Designing a helical minibinder for a Streptomycetaceae SRPBCC family protein

The surface covered by the binder was a largely hydrophobic patch of helices and neighbouring loops, rich in leucine and aromatic residues, on an SRPBCC family protein from Streptomycetaceae. The binder had 63 residues and met this patch with both of its helices. All structures and binding effects described here were predicted by computation, and none was measured.

Target sequence: MRAVVNVHARPLPVPAARVGALLDTLGGPDDRLWAHRWWPPVWFDRPLSTGARGGHGPVRYTVSHYVPGRWVRLGFTGPRGFSGFCEFTVEPDGPGRTVLRNTLVLRPHGVSWTAWPLFFRPMHDAALEDALDRVESALTGRVARAPRWSGYVRLLRALCRPFAGRWNVRGFAVPPDGVHAMAAGEGRTR

Starting binder: SAEDLVNGFFDGLRAIVVALADDVIEVNPGLTPKEKRKVYREQRRQKRRLRRLQRRVLRAVRR

Predicted starting complex, target first:
């Protein structure tokens, strides 16, 4: 059984606690990690915690592991044929230095063998680099770099654009208390 | 052949467009019939766009 491994990492000139604070905002009402200016937002059906269900765009997952400030692992529950996980880790790398890493391990089944390289990988790569750029800008004070999307990613984004509002609007109402918890996929799980 | 690779690539992209529309329907169970028709109309439009692009790519490969 062959697995796909995909890694994005960013060394950051700050202590791990600062990076971890951003990690803990993932999928919440003030998400400071994910580049939701450009990509469908990450959402969860409850505050970030083990067992929370969530997703972004067509991707669905459950939080399989959560160590505050250090580790979030998202075990895939969709689309069909996705088996594996995507995780963020906050890794101290000496005094005042930290690596923020995203690791995806996927064992594609069926059509996912073609869907991964054709669609999900290029989109994932672009979204992760945008998220890491956002984090770096927030932590260092430098102006965020404009996204650097390939022509192919631009094509894929254009194909998705007519559908993106449906992923974002119905599932992402802001709760009065500021908790961003959406049950968009809950009625279809299992 | 180069043509077979191009055709397979665009077949894959069209399958993705179908899956995107199906996912929108699946995650929005409250859509009215009119709203569902709009989603499927958009799916058809994207598939036509891909067919036109595919024809352009095939012409370039054949030269």
């Amino acid at each position: 059984m062959r697995a796909v491994v995909n890694v994005h990492a960013r060394p950051l000139p700050v202590p791990a606690a600062r990076v971890g604070a951003l990690l803990d905002t993932l999928g919440g009402p003030d998400d400071r990690l994910w580049a939701h200016r450009w990509w469908p937002p990450v959402w969860f059906d409850r505050p970030l915690s083990t067992g929370a269900r969530g997703g972004h765009g067509p991707v669905r997952y459950t939080v399989s592991h959560y160590v505050p400030g250090r580790w979030v692992r998202l075990g895939f529950t969709g689309p069909r044929g996705f088996s594996g996980f995507c995780e963020f880790t906050v890794e101290p790398d000496g005094p005042g230095r930290t690596v923020l890493r995203n690791t995806l391990v996927l064992r594609p089944h069926g059509v996912s063998w073609t869907a991964w390289p054709l669609f999900f990988r290029p989109m994932h790569d672009a979204a992760l680099e945008d998220a890491l750029d956002r984090v770096e800008s927030a932590l260092t004070g430098r102006v965020a770099r404009a996204p650097r999307w390939s022509g192919y990613v631009r094509l894929l984004r254009a194909l998705c654009r007519p559908f993106a509002g449906r992923w974002n609007v119905r599932g992402f109402a802001v709760p009065p208390d500021g908790v961003h918890a959406m049950a968009a996929g809950e009625g279809r799980t299992r | 052949s180069a043509e077979d690779l191009v055709n397979g690539f665009f077949d894959g992209l069209r399958a993705i467009v179908v899956a995107l529309a199906d996912d929108v329907i699946e995650v929005n169970p409250g859509l009215t019939p009119k709203e569902k028709r709009k989603v499927y109309r958009e799916q058809r439009r994207q598939k036509r766009r891909l067919r036109r692009l595919q024809r352009r790519v095939l012409r370039a490969v054949r030269r």

Each candidate carried one or two swaps in the parent, meaning the best binder so far.

The first candidate combined I16V and V24M in helix 1, and predicted affinity fell sharply. In the parent, I16 lay against target L118 and F119, and V24 against target F163, R166 and W167. The candidate could not be placed reliably. Methionine may have been too long for its site, but either swap could have been responsible.

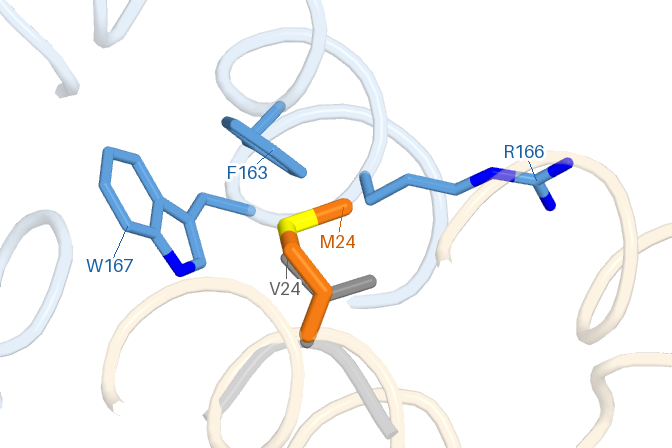
V24M on the parent's pose, with the old side chain gray, the new one orange, and target F163, R166 and W167 blue. Throughout, dashed lines are the polar contacts of just the one model drawn; only those that persist from model to model count as bonds in the text.

With A19Y and D22E in helix 1, predicted binding was improved. The alanine had made no lasting contact, whereas tyrosine reached target P58, P79 and F120, whose rings suit an aromatic partner. Position 22 stayed out of contact, so tyrosine was the likelier contributor. This candidate became the parent.

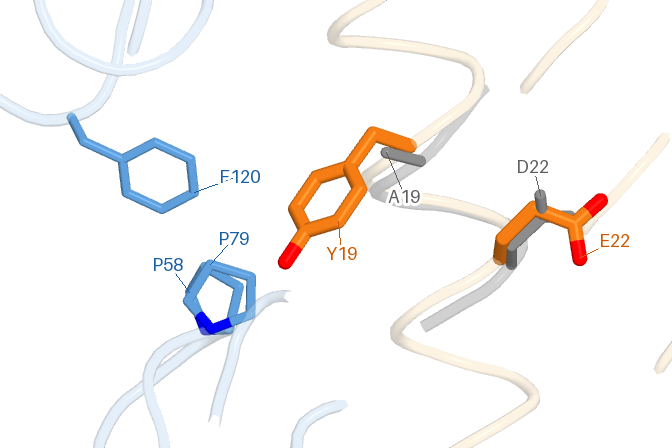
A19Y and D22E with target P58, P79 and F120.

Y19A, together with K47L in helix 2, was predicted to be very harmful. It removed the ring lying on target P58, P79 and F120, and no dependable binding mode emerged. K47 had no steady target contact, but the starting binder had docked with alanine at 19, so the new leucine may also have mattered.

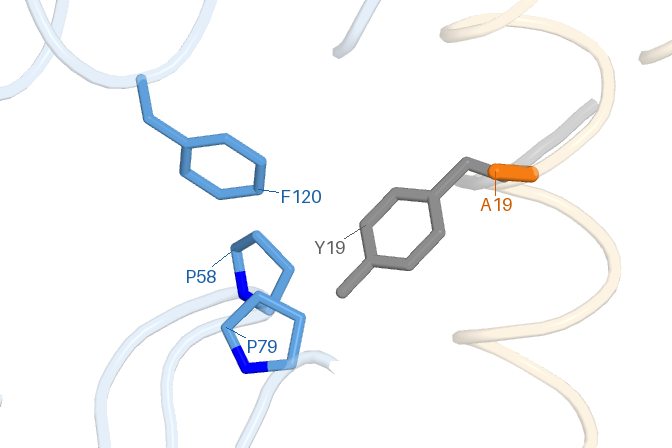
Y19A on the parent's pose, with target P58, P79 and F120.

V24W alone sent computed binding far down. The valine had nestled against target F163, R166 and W167, and with tryptophan the binder found no convincing placement. That site probably lacked room for a large ring.

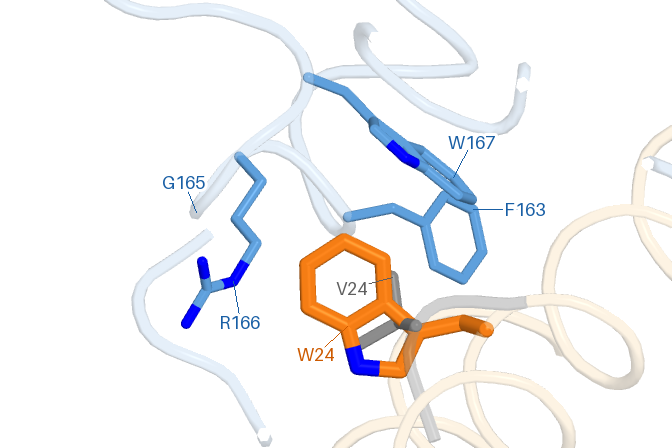
V24W with target F163, R166 and W167.

L50V in helix 2 left predicted binding essentially unchanged. Both side chains touched target L159, suggesting that a smaller hydrophobic group sufficed. The parent kept its leucine.

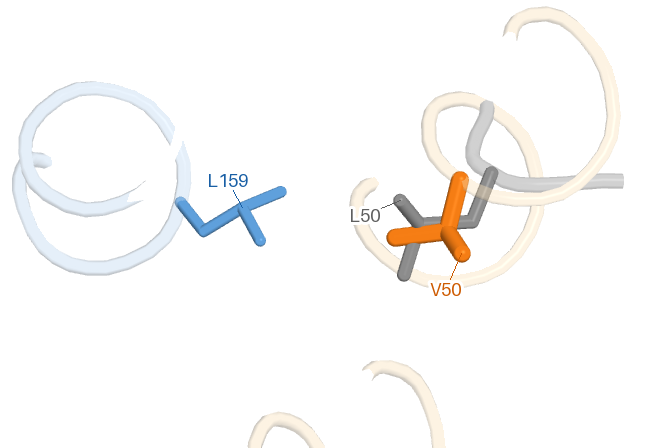
L50V with target L159.

Pairing L20I in helix 1 with Q46T in helix 2 reduced predicted binding. Isoleucine held on to target F119, F163 and W167 but not C160, while position 46 shifted from target P162 to L159. Binder Y19 gained contacts, but binder D23 lost its hydrogen bond to target W167 and binder L13 left target L118. These losses may have outweighed the gains.

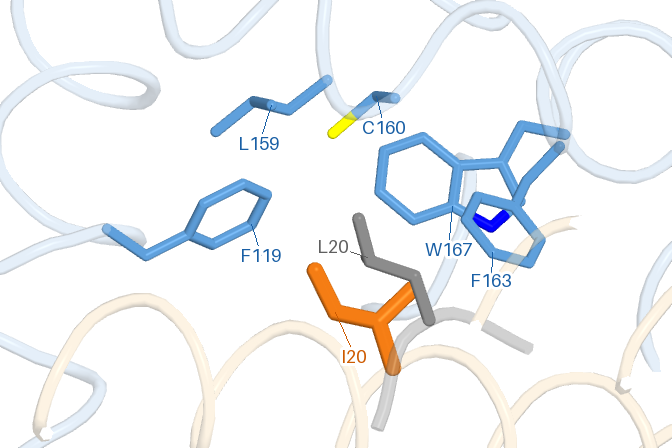
L20I with target F119, C160, F163 and W167.

Q46F and L50F in helix 2 caused a large fall in predicted affinity. The original residues had rested on target P162 and L159, respectively, and the candidate gave no trustworthy complex. Two rings a helical turn apart may have crowded the target helix.

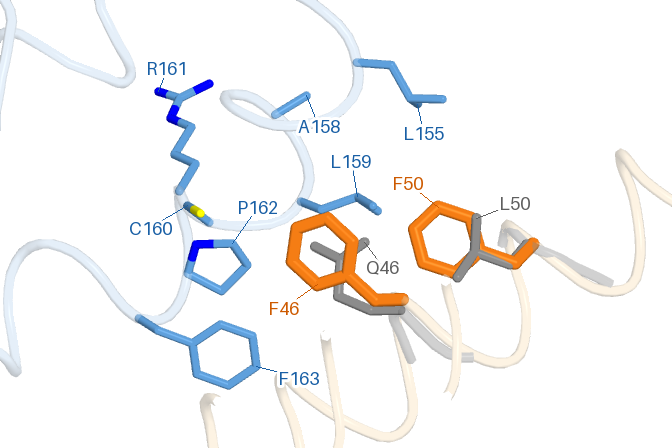
Q46F and L50F on the parent's pose, with target L159, P162 and their neighbours.

Computed binding went down with A21G in helix 1 and E42A in helix 2. Glycine only grazed target F163, where alanine had packed, and position 42 kept target F163 but lost P162. New hydrogen bonds from binder Q46 to the target backbone apparently did not compensate. Glycine may also have loosened its helix.

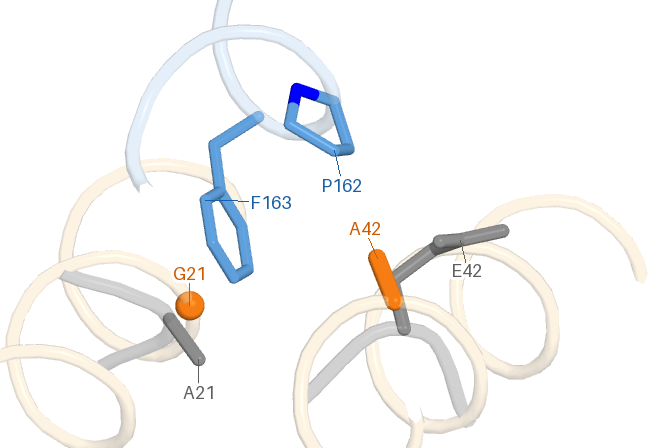
E42A and A21G with target P162 and F163.

When I16V was made by itself, predicted affinity rose greatly. Valine touched target A115 and F119 just as isoleucine had. The differences lay nearby: binder Y19 gained contact with target R80 and V111 and a hydrogen bond to the R80 backbone, while binder L13 and L20 gave up some packing. The shorter side chain may have let the helix settle in a way that suited the tyrosine. This became the parent, and it cast suspicion on V24M in the first candidate, although that binder had lacked Y19.

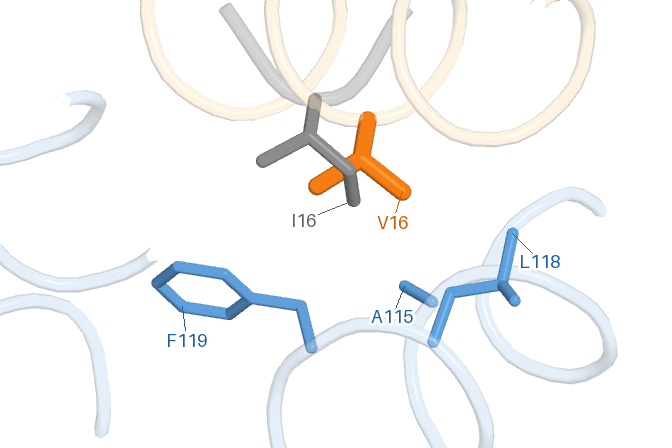
I16V with target A115, L118 and F119.

F9Y in helix 1 and R49E in helix 2 were together predicted to be strongly harmful. Tyrosine kept the contacts with target L118 and Y152 and added a hydrogen bond to the latter, while position 49 stayed marginal despite its reversed charge. Elsewhere, binder A21 and V24 left target F163, and binder D23 lost its bond to target W167, perhaps because helix 1 shifted.

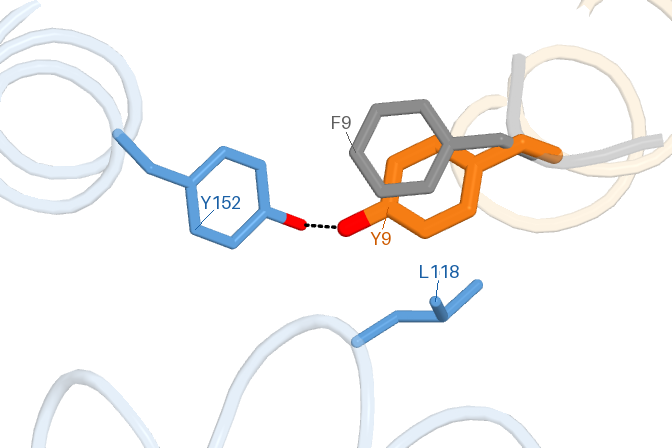
F9Y with target L118 and Y152.

Predicted binding was much reduced by V39Y and R49N in helix 2. Like valine, tyrosine lay against target F163 and R166, and it added a hydrogen bond to the arginine. Position 49 lost its faint contact with target A158 and L159. The cost may have arisen farther away, where binder Y19 lost packing on target R80 and a hydrogen bond to target S112, and binder D23 lost its salt bridge to target R60.

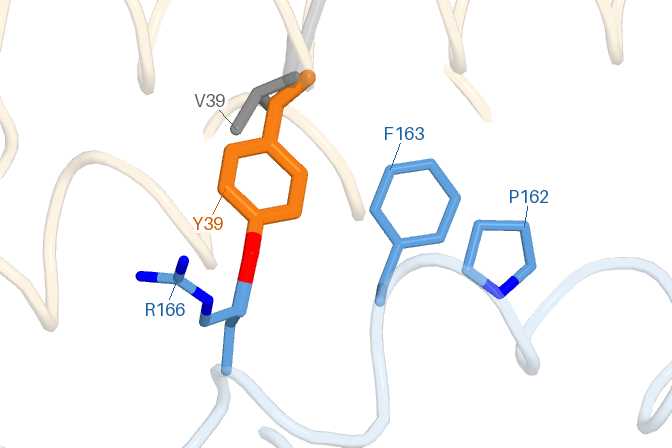
V39Y with target P162, F163 and R166.

D23K in helix 1 with Q43V in helix 2 drove computed binding steeply down. Aspartate had paired with target R60 and hydrogen-bonded to target W167. Lysine did neither, instead touching target P79 and bringing positive charge close to target R80. Position 43 only brushed target F163 before and after, so the charge reversal was the more plausible cause.

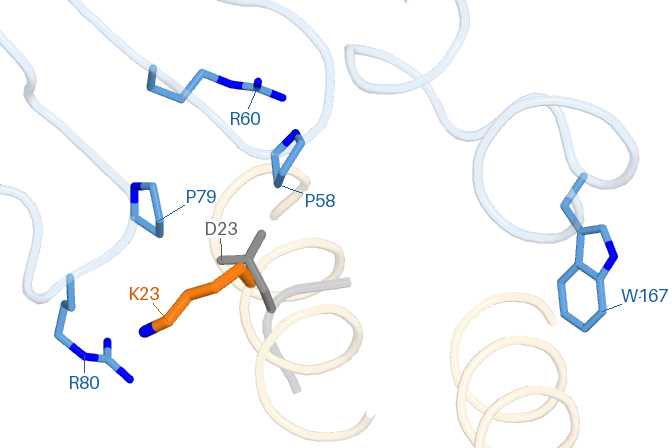
D23K with target R60, P79, R80 and W167.

A21L in helix 1 and R49S in helix 2 were predicted to be harmless but brought no clear gain, so the parent stood. Leucine took over alanine's contact with target F163, and serine gave up arginine's light touch on target A158 and L159. Position 21 seemed able to accept extra bulk.

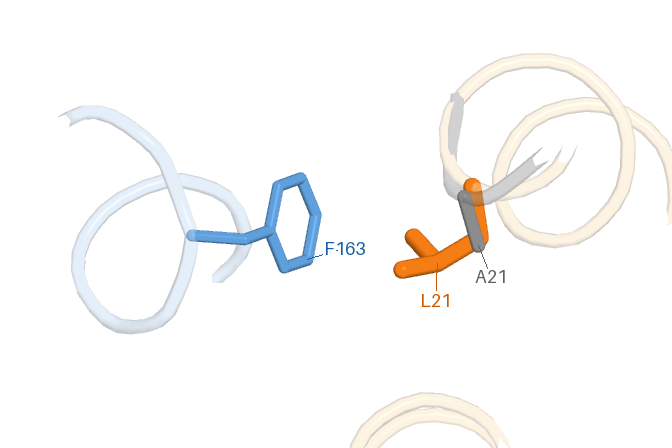
A21L with target F163.

For L13K and L20D in helix 1, predicted affinity dropped heavily. L13 had packed against target Y152, and L20 against target F119 and W167. No reliable complex was found, probably because charged groups are costly to bury against aromatic rings.

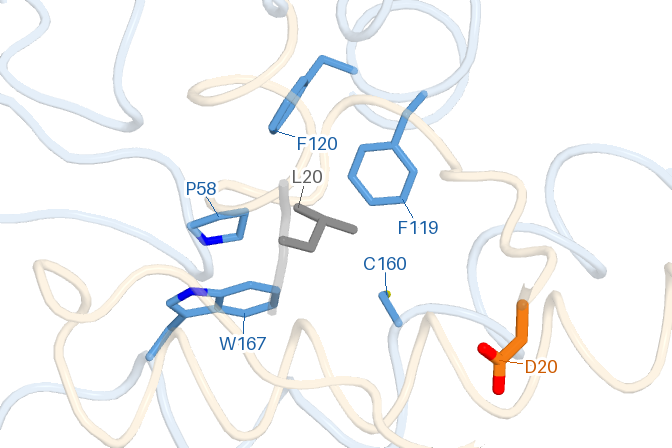
L20D on the parent's pose, with target F119, F120 and W167.

R14M in helix 1 and E42D in helix 2 were jointly predicted to be helpful. Position 14 made no steady target contact in either form. The shorter acid at 42 stayed on target P162 and F163 and gained a salt bridge to target R166, while binder Q46 formed hydrogen bonds to the backbone of target A158 and L159. These additions may explain the gain, though neither swap was tested alone. Both passed into the new parent.

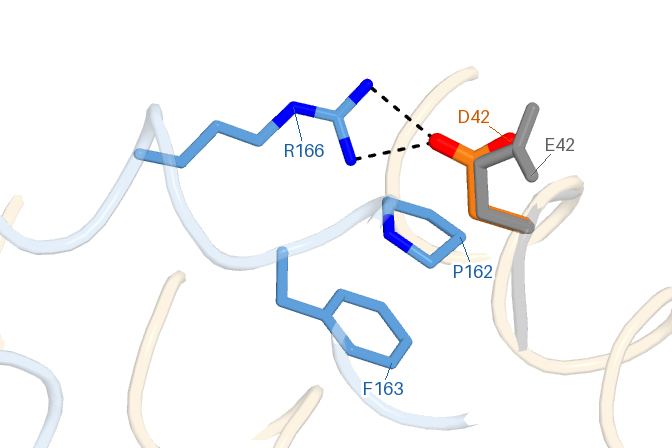
E42D with target P162, F163 and R166.

F9L and Y19Q in helix 1 greatly reduced predicted binding. Leucine lost target Y152 and scarcely reached target L118. Glutamine retained only target V111 from the tyrosine's broad network, and binder D23 lost its bonds to target R60 and W167. The smaller side chains seemed unable to replace the rings.

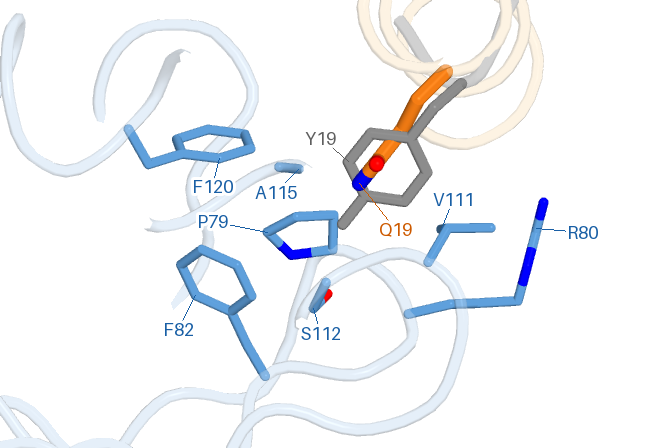
Y19Q with target P79, R80, V111, S112 and F120.

With N28E in the connecting loop and V39S in helix 2, computed binding went down by a wide margin. N28 had hydrogen-bonded to the backbone of target R166, and V39 had packed against that residue. The binder now docked differently, with E28 engaging target N168 and R170 and S39 skimming target G165. The old contacts may have helped fix its orientation.

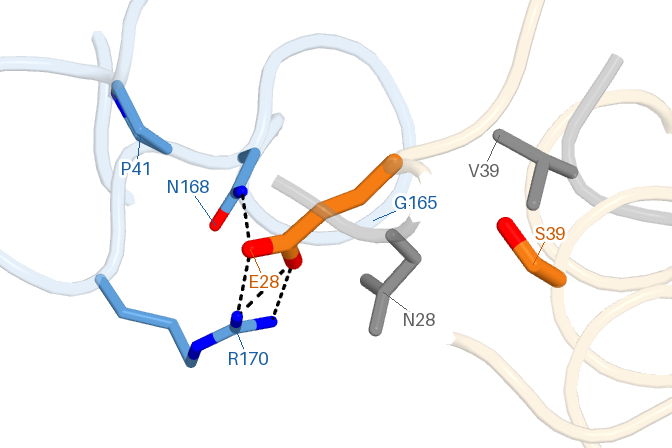
N28E and V39S, with the parent overlaid on the candidate's pose, beside target G165, N168 and R170.

The best design carried R14M, I16V, A19Y, D22E and E42D, and its predicted binding was greatly improved over the start.

Final binder: SAEDLVNGFFDGLMAVVVYLAEDVIEVNPGLTPKEKRKVYRDQRRQKRRLRRLQRRVLRAVRR

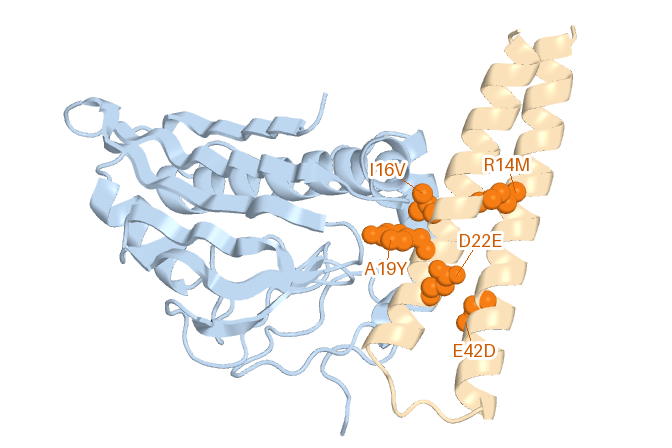
The final complex, with the target pale blue, the binder pale orange and side chains that differ from the start as orange spheres.

Along binder helix 1, the predictions favored phenylalanine at 9 against target L118 and Y152, valine at 16 against target A115 and F119, and leucine at 20 against target F119 and W167. They also favored tyrosine at 19, which both packed and hydrogen-bonded around target R80 and S112, and a compact valine at 24. Aspartates at binder positions 23 and 42 complemented target R60 and R166. Binder N28 and Q46 bonded to the target backbone, while V39, L50 and L53 supplied hydrophobic packing from binder helix 2.

The predictions argued against bulk at binder position 24. Less certainly, since these swaps came in pairs, they disfavored charges at 13 and 20, a positive charge at 23, replacing F9 or Y19, trimming 21 and 42 to glycine and alanine, and adding rings at 39, 46 and 50. An extra hydrogen bond or salt bridge did not raise predicted affinity when the bonds around binder D23 or the overall orientation were lost.